# A nanobody against a DUF4352 protein, one candidate at a time

The starting design is a 120-residue nanobody set against a DUF4352 domain-containing protein from Bacillaceae. All structures and binding effects here are computed and await experimental confirmation.

Target: MKHLIMLVFSLILLAGCSTYGNNTESHAETKDSTAPFEIPEKKKYSNNPQASDDRELKQAGDHIEDENGQLALETIKEGHTVEEIGPVQLVIEDIKVLNYSPSPDLIDYFHAFSDNEANFNYIKFTVAVKNTSDQPINFAPVDLLETNAGEKKDFDDDFYLEKLYGKYESGEVKFGNMGFVLNDTKVDELKSITITTSDVMDESQGTIAEAKEFEIGLE

Starting design: EVQLVESGGGLVQAGGSLRLSCAASGFTPTNDIMYWYRQAPGKEREWVAAIKLSGSSRYADSVKGRFTISRDNSKNTVYLQMNSLKPEDTAVYYCNVAGIDDDDDNTYYWGQGTQVTVSS

Backbone model:
Amino acid sequence: MKHLIMLVFSLILLAGCSTYGNNTESHAETKDSTAPFEIPEKKKYSNNPQASDDRELKQAGDHIEDENGQLALETIKEGHTVEEIGPVQLVIEDIKVLNYSPSPDLIDYFHAFSDNEANFNYIKFTVAVKNTSDQPINFAPVDLLETNAGEKKDFDDDFYLEKLYGKYESGEVKFGNMGFVLNDTKVDELKSITITTSDVMDESQGTIAEAKEFEIGLE
Amino acid sequence: EVQLVESGGGLVQAGGSLRLSCAASGFTPTNDIMYWYRQAPGKEREWVAAIKLSGSSRYADSVKGRFTISRDNSKNTVYLQMNSLKPEDTAVYYCNVAGIDDDDDNTYYWGQGTQVTVSS
């Protein structure tokens, strides 16, 4: 439904790109799309004051220790998911499940997130968002995340806090990492996540596009 | 400049109730997390409760079911409703705010504290 119609949409779309990025209800697959805009490699791995650096963690069992604590990779799903929500292009890349033991000076921060602040598992992924419209919008890439085990996280359960929600100026791209503690879902039970975005809103709080719900398989 | 002012402490009999308030100024809440801690004389500071901007909250095991944290974002104020108080709850109670500033630093701000004394 989504993609071939977009190609017919306009001559402008033909100059841009992909047939793809749309809203099939029984979404068989949304992968192998090239990202519709460039995502700098450095931003995928920038430092975060609440998390150890996961850049070198590429295979299950990889681990690192740094000033923020000890981090081990449990699982990784490489690749990316591309979604379009009206004028917004959303890319979610490489989904990691990590085991984290924060350093003592960070444990107090995790009281707000974890049932076991000294050691927990979390889902981490890189997000990139572009506003392709000619006006400012308000958008949150993850308003709700739900695991297949029924554990729900909302936007302020993200402990990376890399400012990926809020206002996007016309043409603006934001990218960064998000991380969600798993309190109720075991790593071996985690098969998929379902993400619901916010609506895309204009500056007058009018809805430009309604929220989109999509599932990402992790196996 | 971020400032936090706790109030509402006092002397109460075991089984009684108190409501603490913490008024915050000098920041705009975006992803701020507000916390209550307590410290009894000669003891280490102990986490009590946390609340996120959404109202989602978490509690230390020692207070679950007895204490309720809440916030009024229009007033930048967090509350701690303390019911079924025990002598073990006697402490100075502090509020704390954690947020990320423009430099992506994790920043903590603390209040001066308010004394809660629970007599048996």

Numbering is sequential along each chain, not an antibody scheme. Binder I33, Y35, Y37, W47 and A50 cover a target helix spanning D108 to F113, with R58 at its end. In CDR2, binder K52 and S54 meet the target's acidic D156 and D157, while binder N31 and I100 rest against target L161.

## The helix face and surrounding loops

The first candidate combines I to A at position 33 with R to K at position 58, which seems to hurt predicted binding. Binder I33 lies against target Y109, A112 and F113, whereas alanine only grazes A112. Lysine keeps the salt bridge to target D115 but loses arginine's hydrogen bonds to the H111 and S114 backbone. Either loss could be responsible.

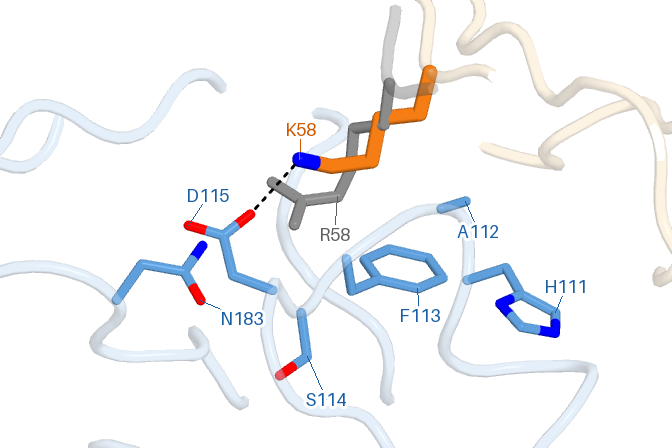
R to K at position 58 near target H111 to D115, with the old side chain gray, the new one orange and target residues blue. Here and below, any dashes link polar atoms that lie close in one sampled model; some don't hold up in repeat predictions, and the text doesn't count them.

Next come N to D at position 31 and D to E at position 105. Relative to the working design, predicted binding is about unchanged. Binder position 31 gives up its hydrogen bond to target Y165, and position 105 its faint contact with target P49, suggesting neither is essential.

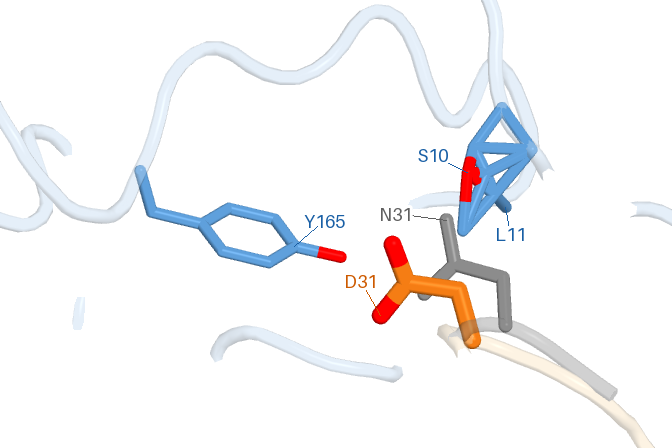
N to D at position 31 with target S10, L11 and Y165, the old binder overlaid on the new pose.

With S to N at position 54, D to T at position 102 and N to K at position 106, the binder's modelled hold is weaker. N54 still hydrogen-bonds to target D156 and K106 leans on target L106, but T102 loses a light touch on target K163 and binder I100 leaves target L161. No single culprit stands out.

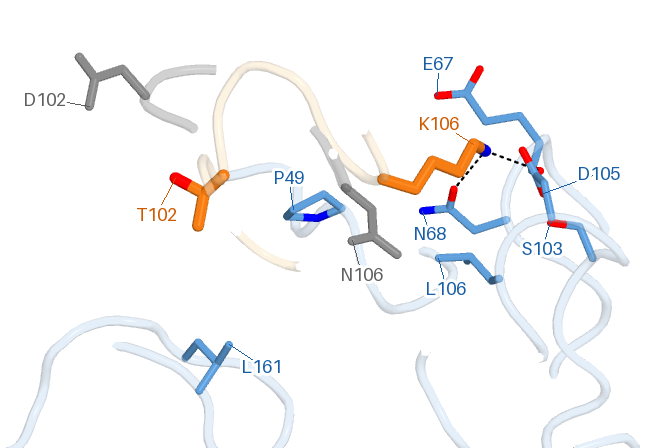
N to K at position 106 and D to T at position 102 with target P49, L106 and L161, the old binder overlaid on the new pose.

## CDR2 beside the acidic patch

S to D at position 54 makes a far weaker predicted binder, with no reliable placement on the target. Serine hydrogen-bonds to target D156, so the likely problem is a negative charge pushed into an already acidic patch.

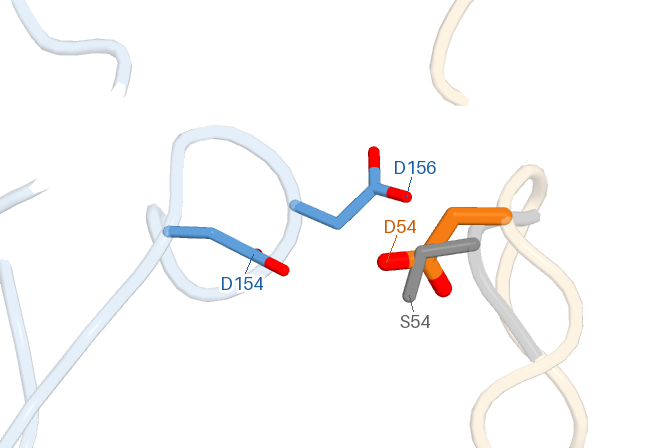
S to D at position 54 with target D154 and D156.

As far as predicted binding goes, combining S to R at position 54, R to I at position 58 and D to L at position 105 is detrimental. R54 forms salt bridges with target D143 and D154, but I58 cannot make arginine's polar contacts. The binder shifts, and its I33 and A50 come off target A112. New charge pairs apparently do not cover those losses.

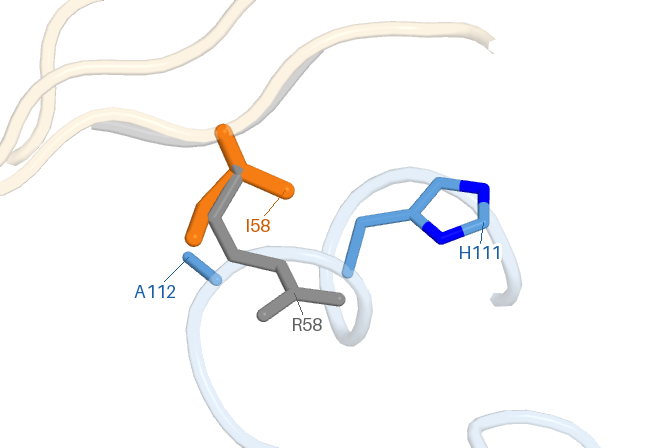
R to I at position 58 with target H111 and A112, the old binder overlaid on the new pose.

Apply S to T at position 54, R to K at position 58 and D to E at position 105, and binding is expected to go down. Threonine keeps a hydrogen bond to target D156 but loses the one from its own backbone. K58 again misses the target's backbone, a plausible contributor.

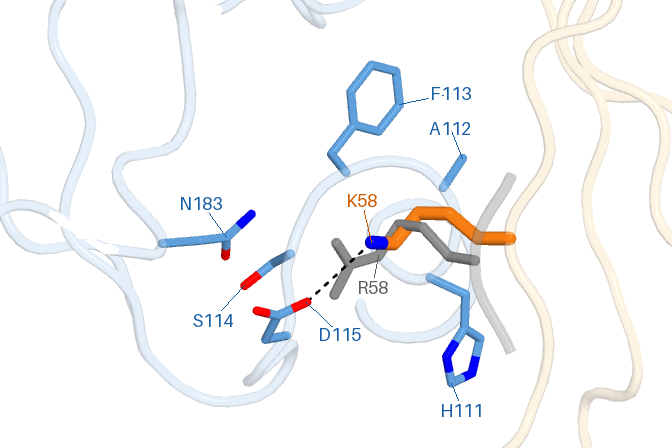
R to K at position 58 with target H111 to D115 and N183.

The L to I mutation at position 53 seems to help in the model. Leucine only brushes target D156, while isoleucine settles against target F155, as does binder S54. Branching closer to the backbone may fit this aromatic surface better, even though binder I100 leaves target L161. This becomes the working design.

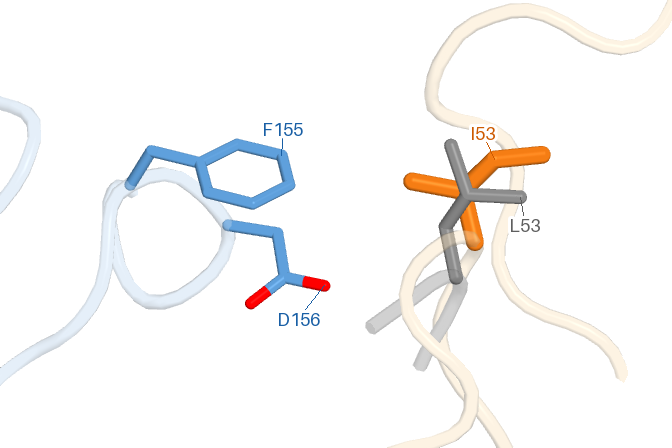
L to I at position 53 with target F155 and D156.

## Between the helix and the aspartates

For R to Y at position 58, D to Q at position 101 and Y to K at position 108, predicted binding deteriorates. Y58 cannot form the salt bridge to target D115, and K108 loses tyrosine's packing and hydrogen bond with target Y109. The pose moves and binder R45 parts from target D108, so blame is hard to assign.

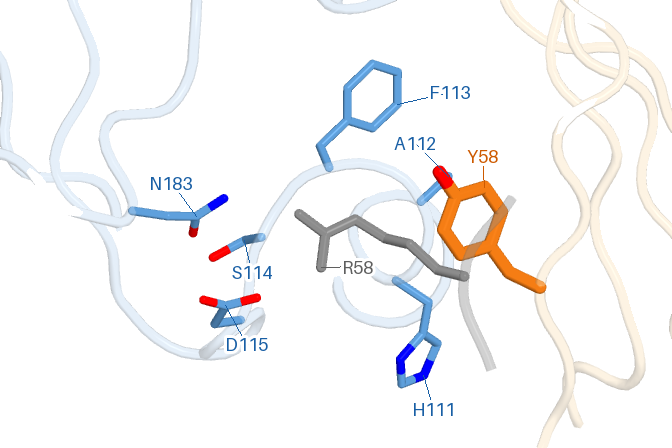
R to Y at position 58 with target H111 to D115 and N183.

In the variant with R replacing K at position 52, the predicted hold is weaker. Lysine links two target regions, contacting A112 and F113 while pairing with D157. Arginine keeps the salt bridge and bonds to the D156 backbone, but here lets go of A112 and F113, which may explain the drop.

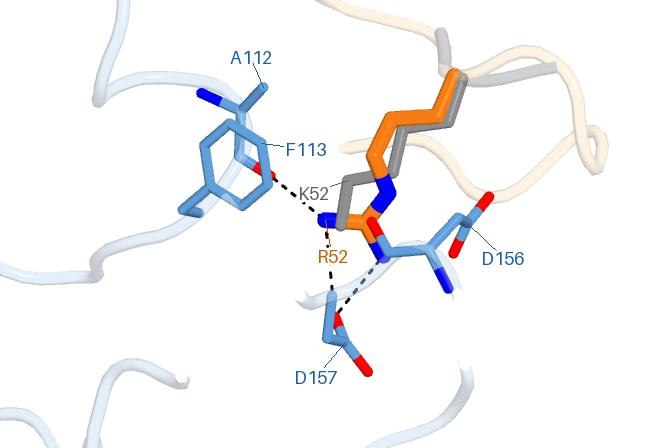
K to R at position 52 with target A112, F113, D156 and D157.

K to R at position 52, together with S to G at position 54 and D to N at position 104, gives a stronger predicted binder. Now R52 hydrogen-bonds to the backbone of both target A112 and D156 and retains F113 and D157. The backbones of binder G54, G55 and S56 all bond to target D156, while N104 only skims target P49. Glycine may let the loop accommodate arginine, though nothing isolates its effect. All three mutations enter the working design.

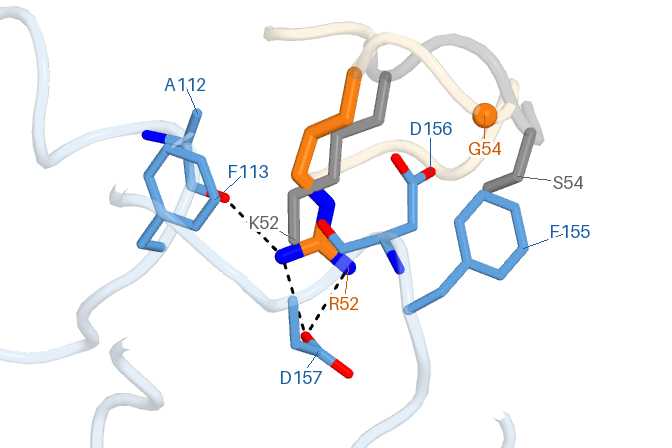
K to R at position 52 and S to G at position 54 with target A112, F113 and F155 to D157.

## CDR1 and its neighboring loops

Pairing Y to N at position 35 with N to L at position 104 is severely detrimental to predicted binding. Binder Y35 covers target Y109 and A112 and hydrogen-bonds to the Y109 backbone, whereas the shorter asparagine makes no lasting contact. Position 104 has little to lose, so the tyrosine is the likelier cause.

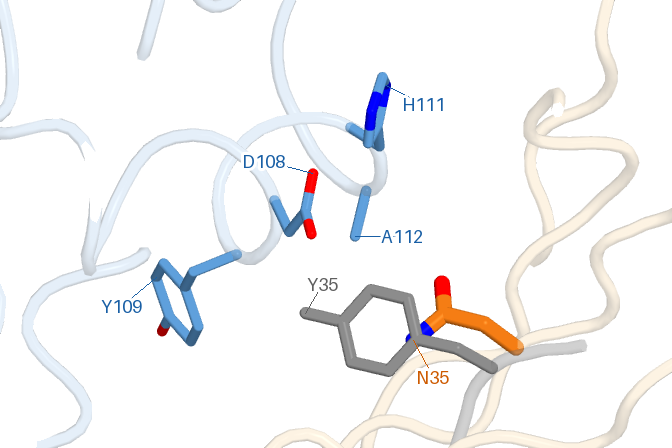
Y to N at position 35 with target D108, Y109, H111 and A112.

If R to P at position 58 is applied, predicted binding goes down. Proline still meets target A112 but offers neither hydrogen-bond donors for H111 and S114 nor a charge for D115. New contacts from binder N31 and G99 apparently fail to compensate.

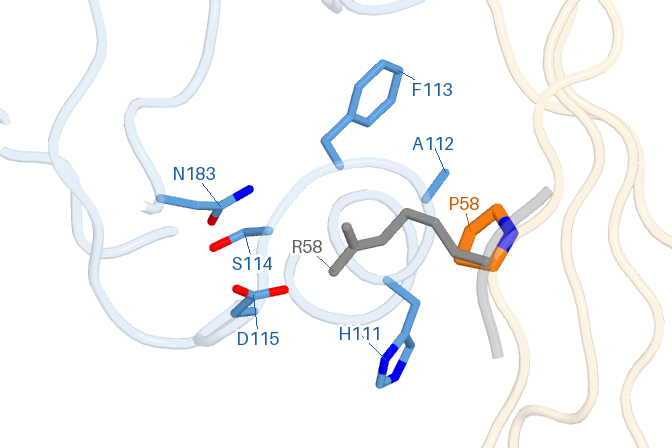
R to P at position 58 with target H111 to D115 and N183.

Changing S to H at position 56 and I to S at position 100 seems to hurt computed binding. Histidine adds hydrogen bonds to target D154 and D157, but S100 abandons isoleucine's contacts with target P49 and Q50, and binder I53 leaves target L161. The lost packing may outweigh the polar gains.

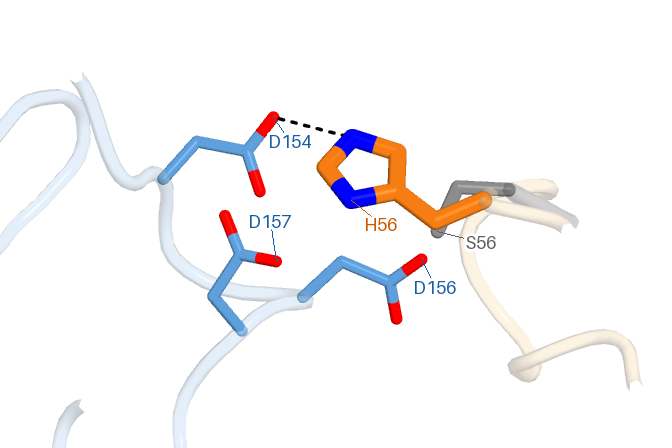
S to H at position 56 with target D154, D156 and D157.

With Y to Q at position 35, R to E at position 52 and G to I at position 55, predicted binding deteriorates sharply and no dependable pose emerges. The mutations remove a ring from the target helix, put a negative charge where target D157 had a positive partner, and add bulk to the turn around target D156. Any could be damaging.

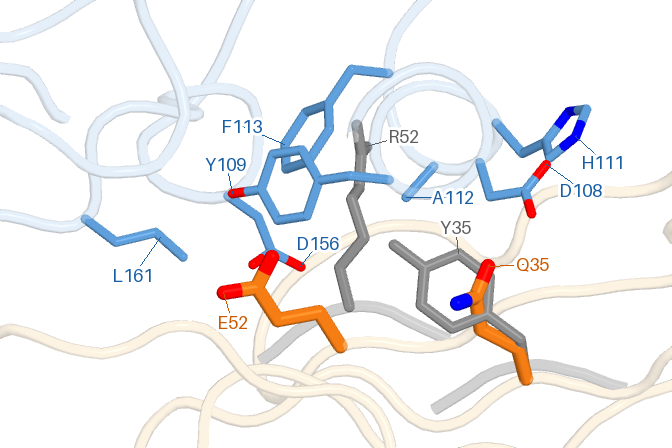
R to E at position 52 and Y to Q at position 35 with target Y109, A112, F113 and D156, the variant overlaid on the earlier pose.

With M to T at position 34 and D to E at position 105, the modelled hold is stronger, and both are kept. Position 34 makes no stable target contact before or after, and position 105 still just brushes target P49, so their own contacts do not explain it. The effect may be indirect: binder N31 gains target K163 and a hydrogen bond to the L161 backbone, and binder I53 reaches target Y165.

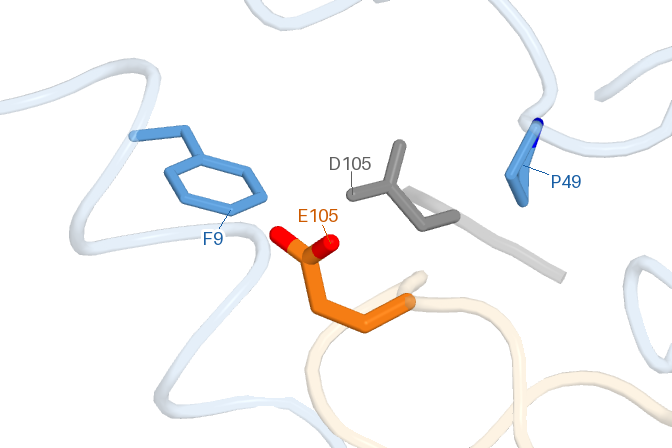
D to E at position 105 with target F9 and P49, the old binder overlaid on the new pose.

## What this target wants

That last candidate is the best overall, predicted to bind far better than the start and with a confidently modelled interface. It carries T34, R52, I53, G54, N104 and E105.

Final design: EVQLVESGGGLVQAGGSLRLSCAASGFTPTNDITYWYRQAPGKEREWVAAIRIGGSSRYADSVKGRFTISRDNSKNTVYLQMNSLKPEDTAVYYCNVAGIDDDNENTYYWGQGTQVTVSS

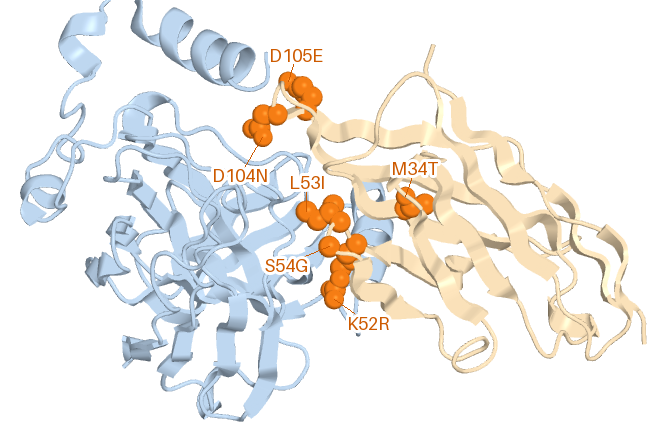
The final complex, with the target pale blue, the binder pale orange and side chains that differ from the start as orange spheres.

On the target helix, the predictions favor hydrophobic and aromatic cover from binder I33 and Y35, supported by Y37 and W47. They favor arginine at binder position 58, which can both bond to the target backbone and pair with D115. Every candidate replacing it fares worse, although only proline is tested alone.

At target D156 and D157, they favor a positive residue at binder position 52 and a compact G54, G55, S56 turn that offers its backbone for hydrogen bonds. Arginine at 52 is favored only in the company of G54 and N104. Isoleucine suits binder position 53, near target F155, L161 and Y165, and binder I100 appears worth keeping against target P49 and Q50.

The predictions argue against acidic side chains facing the target's aspartates, against shrinking the residues that cover the helix, and against trading existing packing for extra polar contacts.